Designing a minibinder against a bacterial restriction endonuclease

An isoleucine on one of the target's loops is the most distinctive residue of this site, a branched, oily side chain in a neighborhood full of lysines. The target is a bacterial restriction endonuclease, or possibly one domain of it, and the binder is a 70-residue protein with three helices. All structures here are predictions, and the effect of each substitution is judged from how well the modelled interface scores, with nothing measured.

Target sequence: MNELQELASLIKQRNQIDSLISVIINRPAIIGHTGEYIASRIFGIRLAESASHKGIDGYFTDGSLQGRSVNIKWYTKKTGLLDINPDCLPDYFLVMTGGKGSAVSSKGKTLPWCIKHVYLFDAAELVNELAARGVGIGIATSVKKDMWEQAEIYPVQRNRLFEVNEEMARQLRLFDF

Starting binder: HKSKLVKTIESKIDIYAIILGIAEEIDDDKLTDIAAKLFRTSELLVEELEQQGDKEKAQELFNKLVKILQ

Here is the predicted structure of the unmutated complex.
Amino acid sequence: MNELQELASLIKQRNQIDSLISVIINRPAIIGHTGEYIASRIFGIRLAESASHKGIDGYFTDGSLQGRSVNIKWYTKKTGLLDINPDCLPDYFLVMTGGKGSAVSSKGKTLPWCIKHVYLFDAAELVNELAARGVGIGIATSVKKDMWEQAEIYPVQRNRLFEVNEEMARQLRLFDF
Amino acid sequence: HKSKLVKTIESKIDIYAIILGIAEEIDDDKLTDIAAKLFRTSELLVEELEQQGDKEKAQELFNKLVKILQ
Repeated sequence: MNELQELASLIKQRNQIDSLISVIINRPAIIGHTGEYIASRIFGIRLAESASHKGIDGYFTDGSLQGRSVNIKWYTKKTGLLDINPDCLPDYFLVMTGGKGSAVSSKGKTLPWCIKHVYLFDAAELVNELAARGVGIGIATSVKKDMWEQAEIYPVQRNRLFEVNEEMARQLRLFDF
Repeated sequence: HKSKLVKTIESKIDIYAIILGIAEEIDDDKLTDIAAKLFRTSELLVEELEQQGDKEKAQELFNKLVKILQ
């Protein structure tokens, strides 16, 4: 089997897997849509269907944050950079990340989709702290380690804005490959 | 026909990807700050390229720049 024949076979298998995922999440099987589905089911978030307005992916349905808006992000690895649109700020950023990357550039390599950490930022507090530190806000906003640590809700519960209970933790572990 | 501006943007995108990769591995706040500045500089140069009328190339380079964050 030549390399083109092997590639064609692999693409066919990938198309089938993507189709199966898209049936589960009822959207095209890209990381953003998949992450939004996972977060909505685990954390109790109603996804916004009219979200032509960037910055708000949904609203919490339960608990102390009920009714509050949220932007959901899933990064394949934690970079320290966070995409913040100051023109359309949600109440919260919910950020799921994979593990650490390699010092050697991973350019051109596919990283696995996994959830190793979950962070919840109060968006107004985050923006205020960044401004106090003189940090520019945008697509590549530099958020320092101490700010990420204070926002963590999984696997270590450092943030008291949202409690990750045993059921949520069990469900998150399904994606901790 | 590549302009000097396009080559400059491409070079900065390459450097940005390398610095970001190192910052991620060693979890270094200073390298993360440098990566953020490189992104901003590249973004401004892409805007300059667009203002020069090369909108298609500017969009291509901007998409490449953003994709590295994903």

That isoleucine is Ile139, and the starting binder meets it with Phe39, Phe62 and Leu69. The binder's Leu20 and Thr32 rest against the target's Leu81, while several of its acidic residues pair with target lysines. Each candidate is built from the best design so far, called the template, and compared with it.

The first candidate changes aspartate 33 to serine in the binder's second helix. The aspartate makes a hydrogen bond to the target's Ser142 and a salt bridge with its Lys144. Predicted binding is weaker, so the template stays. Ser33 only grazes Ser142, and the binder's Asp27 trades its salt bridge with the target's Lys78 for one with Lys145. A short, neutral side chain probably cannot replace a carboxylate that serves both a hydroxyl and a positive charge.

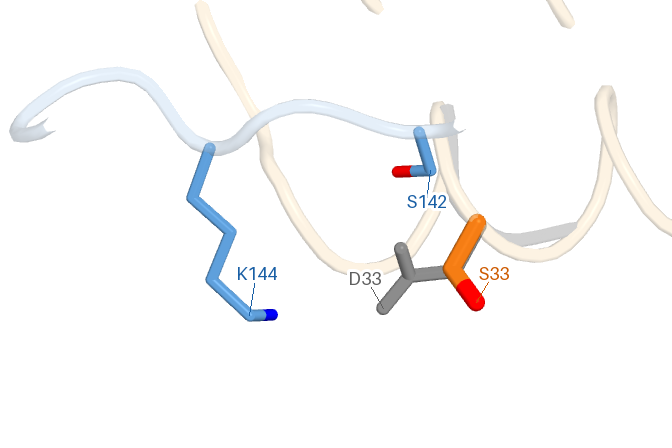
Aspartate 33 to serine beside the target's Ser142 and Lys144, with the old side chain gray, the new one orange and target residues blue. These views use one predicted model apiece and draw its polar contacts as dashes; the text goes by what most predictions agree on, which may be fewer bonds.

Next comes glutamate 24 to threonine, in the first helix. The glutamate lies against the target's Lys77 and Thr79 and forms a salt bridge with the lysine. This candidate scores above the template and replaces it. Thr24 keeps only the contact with Thr79. The contacts do not explain the gain, though it suggests that this salt bridge is dispensable and a compact side chain is enough.

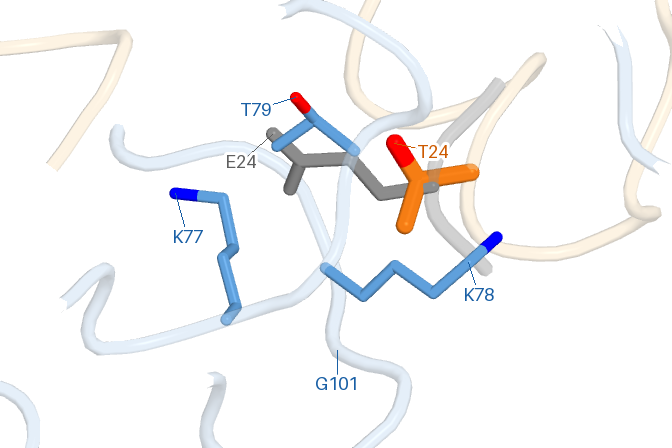
Glutamate 24 to threonine, with the target's Lys77, Lys78, Thr79 and Gly101.

In the loop after the first helix, a candidate changes aspartate 27 to glutamate. In the current template, the aspartate touches the target's Lys100 and Lys145, forming a salt bridge with the former and a backbone hydrogen bond to the latter. The result is expected to be a stronger binder and becomes the template. Glu27 still touches both lysines, but its salt bridge goes to Lys145. Elsewhere, the binder's Asp33 gains a salt bridge with the target's Arg133, and Thr24 settles against the target's Gly101. The extra methylene may let the same negative charge sit more comfortably among the lysines.

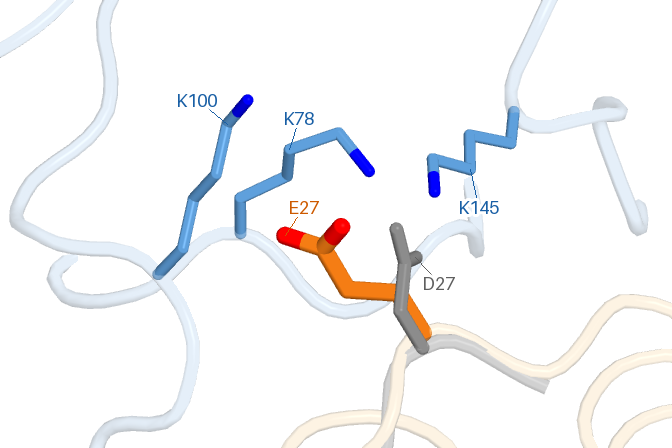
Aspartate 27 to glutamate, with the target's Lys78, Lys100 and Lys145.

Phenylalanine 39 to tyrosine alters a second-helix ring that rests on the target's Ile139 and Ala140. Predicted binding is far weaker, and the substitution is dropped. The binder can no longer be placed reliably, so there are no new contacts to read. Tyrosine adds just a hydroxyl, which may be costly to bury or simply too long for the space.

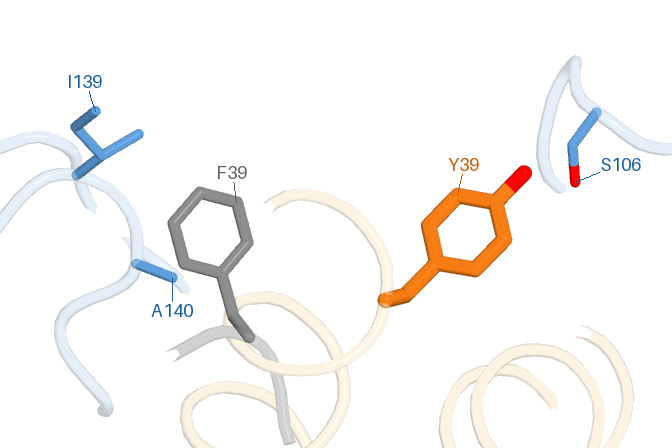
Phenylalanine 39 to tyrosine, with the variant laid onto the earlier design's pose near the target's Ser106, Ile139 and Ala140.

Another candidate changes phenylalanine 39 to tryptophan, replacing the same ring against the target's Ile139 and Ala140. It scores far below the template, which is kept. Trp39 reaches both residues, so the list of contacts does not account for the loss. Taken with tyrosine, it suggests a spot that tolerates little extra bulk or polarity.

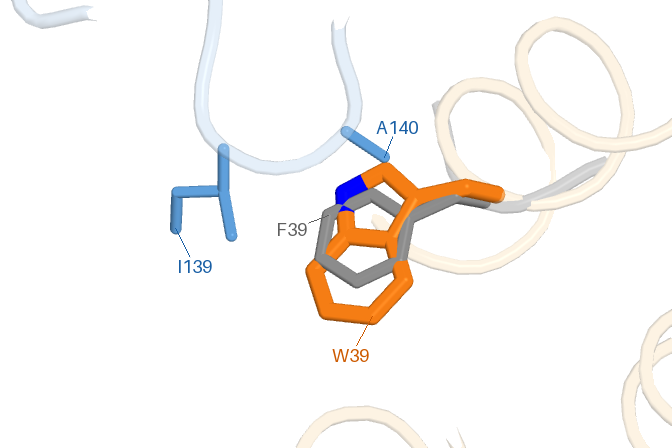
Phenylalanine 39 to tryptophan, with the target's Ile139 and Ala140.

Threonine 24 to asparagine and phenylalanine 39 to leucine are tried together. The threonine touches the target's Thr79 and Gly101, and the phenylalanine its Ile139 and Ala140. This is expected to be a much weaker binder and is set aside. The pose moves, leaving Asn24 only brushing the target's Lys78, Thr79 and Lys100, and Leu39 only brushing Leu81 and Ala140. The binder's Glu27 and Asp29 also lose contacts around the target's Lys144 and Lys145. Leucine may be too small to stand in for the ring, but either substitution could be responsible.

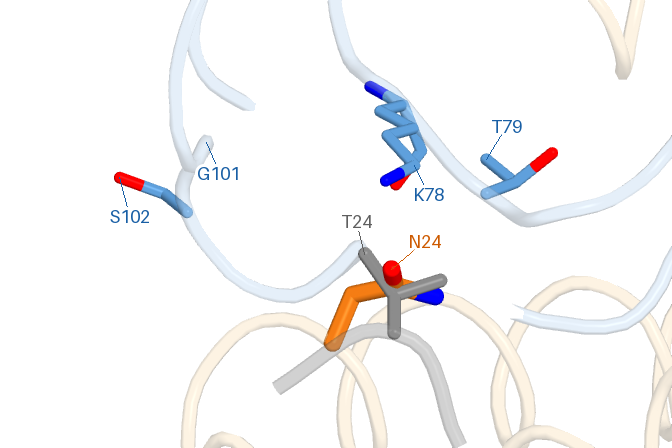
Threonine 24 to asparagine, with the target's Lys78, Thr79, Gly101 and Ser102.

The next candidate pairs tyrosine 16 to phenylalanine, in the first helix, with leucine 69 to phenylalanine, in the third. The tyrosine has only a glancing contact with the target's Leu81, while the leucine lies against Leu81, Ile139 and Ala140. Predicted binding is stronger, and both substitutions enter the template. Phe16 now sits firmly against Leu81, and Phe69 keeps the leucine's partners. The binder's Gln70 also picks up the target's Tyr75, while Thr32 loses Leu81. The two rings plausibly cover this nonpolar patch more fully, though this comparison cannot divide the credit.

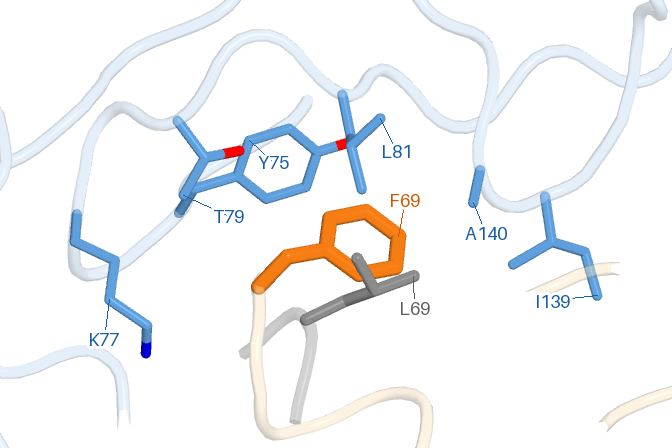
Leucine 69 to phenylalanine, with the target's Tyr75, Lys77, Thr79, Leu81, Ile139 and Ala140.

Leucine 20 to tryptophan comes with phenylalanine 62 to valine. The leucine, in the first helix, touches the target's Thr79 and Leu81, and the phenylalanine, in the third, touches Ile139. The pair scores far below the template and is not kept. In a shifted pose, Trp20 adds the target's Lys77 to its partners, while Val62 has no consistent contact. New hydrogen bonds form from the binder's Thr24 and Glu25, but Phe69 loses the target's Ala140 and Glu27 no longer lies along Lys145. Crowding at position 20, a gap at position 62, or both could be the cause.

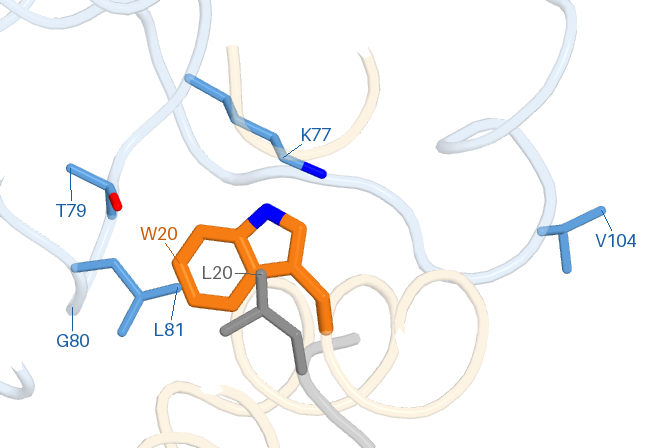
Leucine 20 to tryptophan, with the target's Lys77, Thr79, Gly80, Leu81 and Val104.

Lysine 64 to arginine changes a third-helix residue that just skims the target's Ser106. Predicted binding is essentially unchanged, and the template stays. Arg64 skims the same serine, and a backbone hydrogen bond from the binder's Gln70 to the target's Thr76 drops out. Exchanging one long, positive side chain for another at the rim probably alters little.

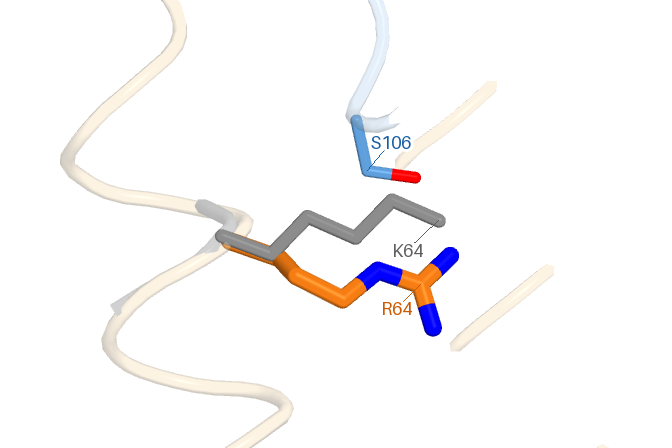
Lysine 64 to arginine, with the target's Ser106.

A further candidate combines phenylalanine 39 to methionine with phenylalanine 69 to leucine. Both rings lie against the target's Ile139 and Ala140, and Phe69 also reaches Leu81. It is expected to be a far weaker binder, so neither substitution is carried forward. No dependable placement emerges. Both replacements are hydrophobic, which suggests that size and shape matter as well as oiliness, although their separate effects are hidden here.

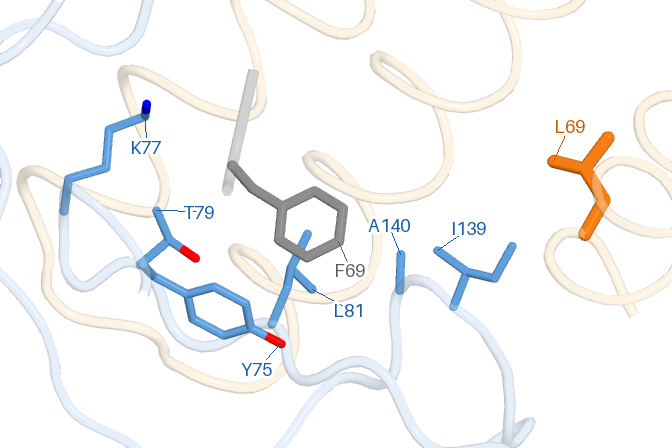
Phenylalanine 69 to leucine, with the variant laid onto the earlier design's pose among the target's Tyr75, Lys77, Thr79, Leu81, Ile139 and Ala140.

Alanine 17 to valine is paired with isoleucine 68 to glutamine. From the first and third helices, both old residues touch the target's Ser106, and the backbone of Ile68 makes a hydrogen bond to the target's Lys77. Predicted binding is much weaker, and the template is retained. The binder moves, neither new residue holds a lasting contact, and Gln70 loses its backbone-to-backbone hydrogen bond with the target's Thr76. Valine may crowd a close approach, or glutamine may unsettle the end of the third helix.

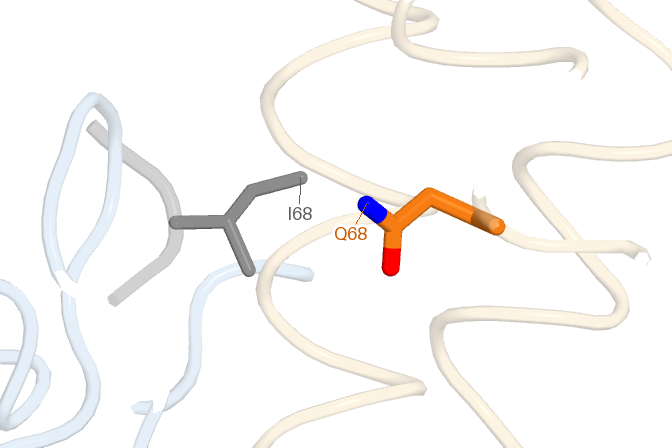
Isoleucine 68 to glutamine, with the old binder laid onto the new pose and no target residue close enough to be drawn.

In the second helix, alanine 36 to valine accompanies phenylalanine 39 to arginine. The alanine lightly contacts the target's Leu81, Ala140 and Ser142, and the ring rests on Ile139 and Ala140. This candidate scores far below the template and is discarded. Its position on the target is too uncertain to interpret. A positive charge is likely a poor match for a nonpolar patch ringed by lysines, but the bulkier valine could also contribute.

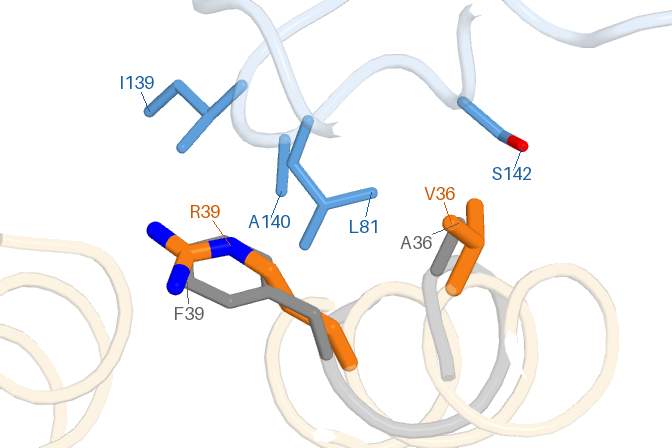
Phenylalanine 39 to arginine and alanine 36 to valine, with the target's Leu81, Ile139, Ala140 and Ser142.

At the binder's C-terminus, a candidate changes glutamine 70 to phenylalanine. The glutamine lies against the target's Tyr75, and its backbone forms hydrogen bonds with Thr76. A weaker binder is expected, so the glutamine stays. Phe70 touches the target's Tyr75 and Asp83, but the hydrogen bonding is gone. Accommodating the ring may pull the terminal backbone away from Thr76, and an aspartate is a poor neighbor for a nonpolar side chain.

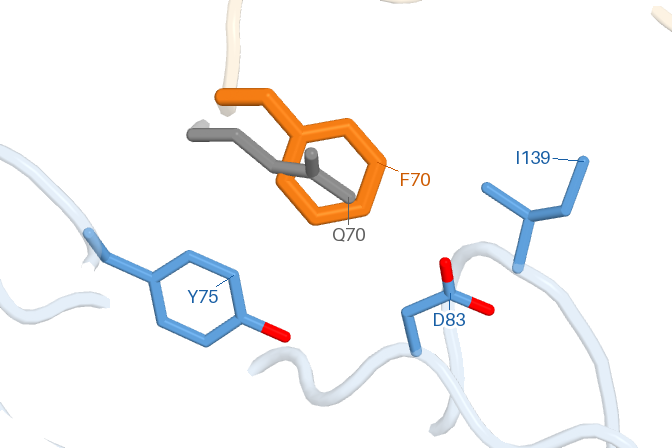
Glutamine 70 to phenylalanine, with the target's Tyr75, Asp83 and Ile139.

Phenylalanine 69 to leucine is now tried alone, replacing the ring that spans the target's Leu81, Ile139 and Ala140. Predicted binding is far weaker, and the template keeps Phe69. The complex has no trustworthy arrangement, so this substitution could by itself explain the result of its pairing with Met39. Yet Leu69 was tolerated in the earlier templates, which had Tyr16. The two positions therefore seem coupled, with Phe16 paying off only when the larger ring is present at 69.

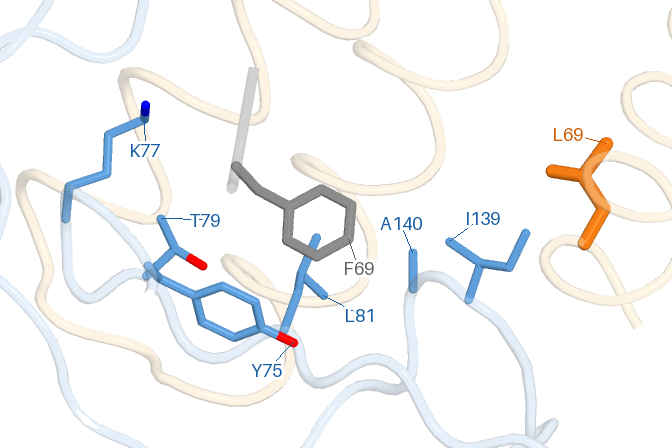
Phenylalanine 69 to leucine alone, with the variant laid onto the earlier design's pose beside the target's Tyr75, Lys77, Thr79, Leu81, Ile139 and Ala140.

Lysine 67 to tryptophan replaces a third-helix residue that is marginally in reach of the target's Lys77. The candidate scores about level with the template and is not adopted. Trp67 leans on the target's Gly108, but this peripheral contact apparently adds little.

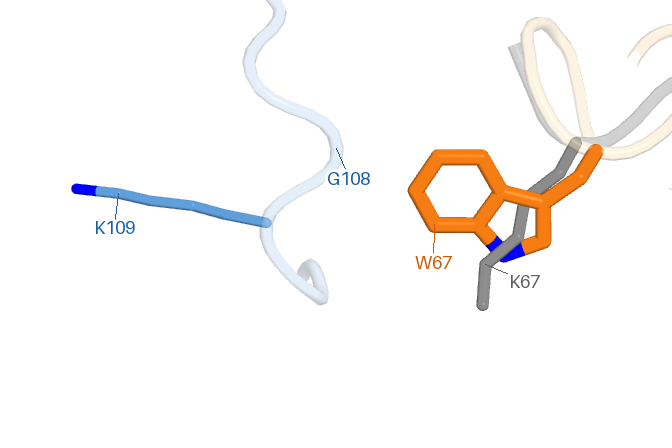
Lysine 67 to tryptophan, with the target's Gly108 and Lys109.

The best design overall carries four substitutions: tyrosine 16 to phenylalanine, glutamate 24 to threonine, aspartate 27 to glutamate and leucine 69 to phenylalanine. It is expected to be a far stronger binder than the starting design, and its interface is predicted with confidence.

Final binder: HKSKLVKTIESKIDIFAIILGIATEIEDDKLTDIAAKLFRTSELLVEELEQQGDKEKAQELFNKLVKIFQ

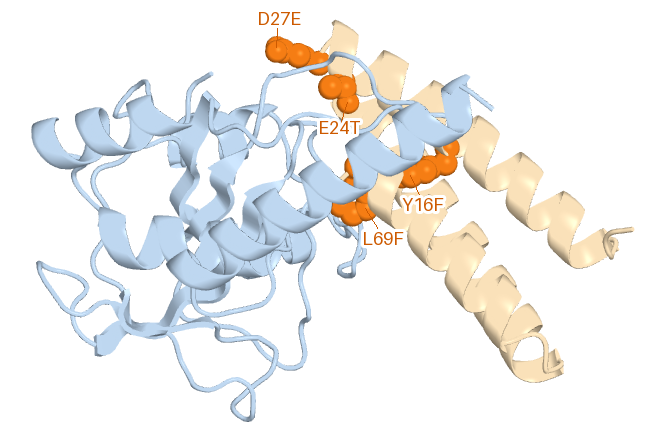
The whole final complex, with the target pale blue, the binder pale orange and the side chains that differ from the start as orange spheres.

The predictions favor a closely fitted nonpolar cover over the target's Leu81, Ile139 and Ala140. On the binder, that means phenylalanine at 39, where tyrosine and tryptophan each score far lower, and phenylalanines at 16 and 69 kept as a pair. Leu20, Phe62, Ala17, Ile68 and Ala36 are reasonable to leave in place, though each was changed only alongside another residue.

Around that core, the predictions favor a compact threonine at 24, glutamate at 27 for the target's Lys145, aspartate at 33 for its Ser142, and glutamine at 70 with its backbone against the target's Thr76. Positions 64 and 67 appear indifferent to the substitutions tried. The changes to avoid are replacing the ring at 39, shrinking 69 while Phe16 is present, exchanging the acid at 33 for a small neutral residue and putting a bulky aromatic at the C-terminus.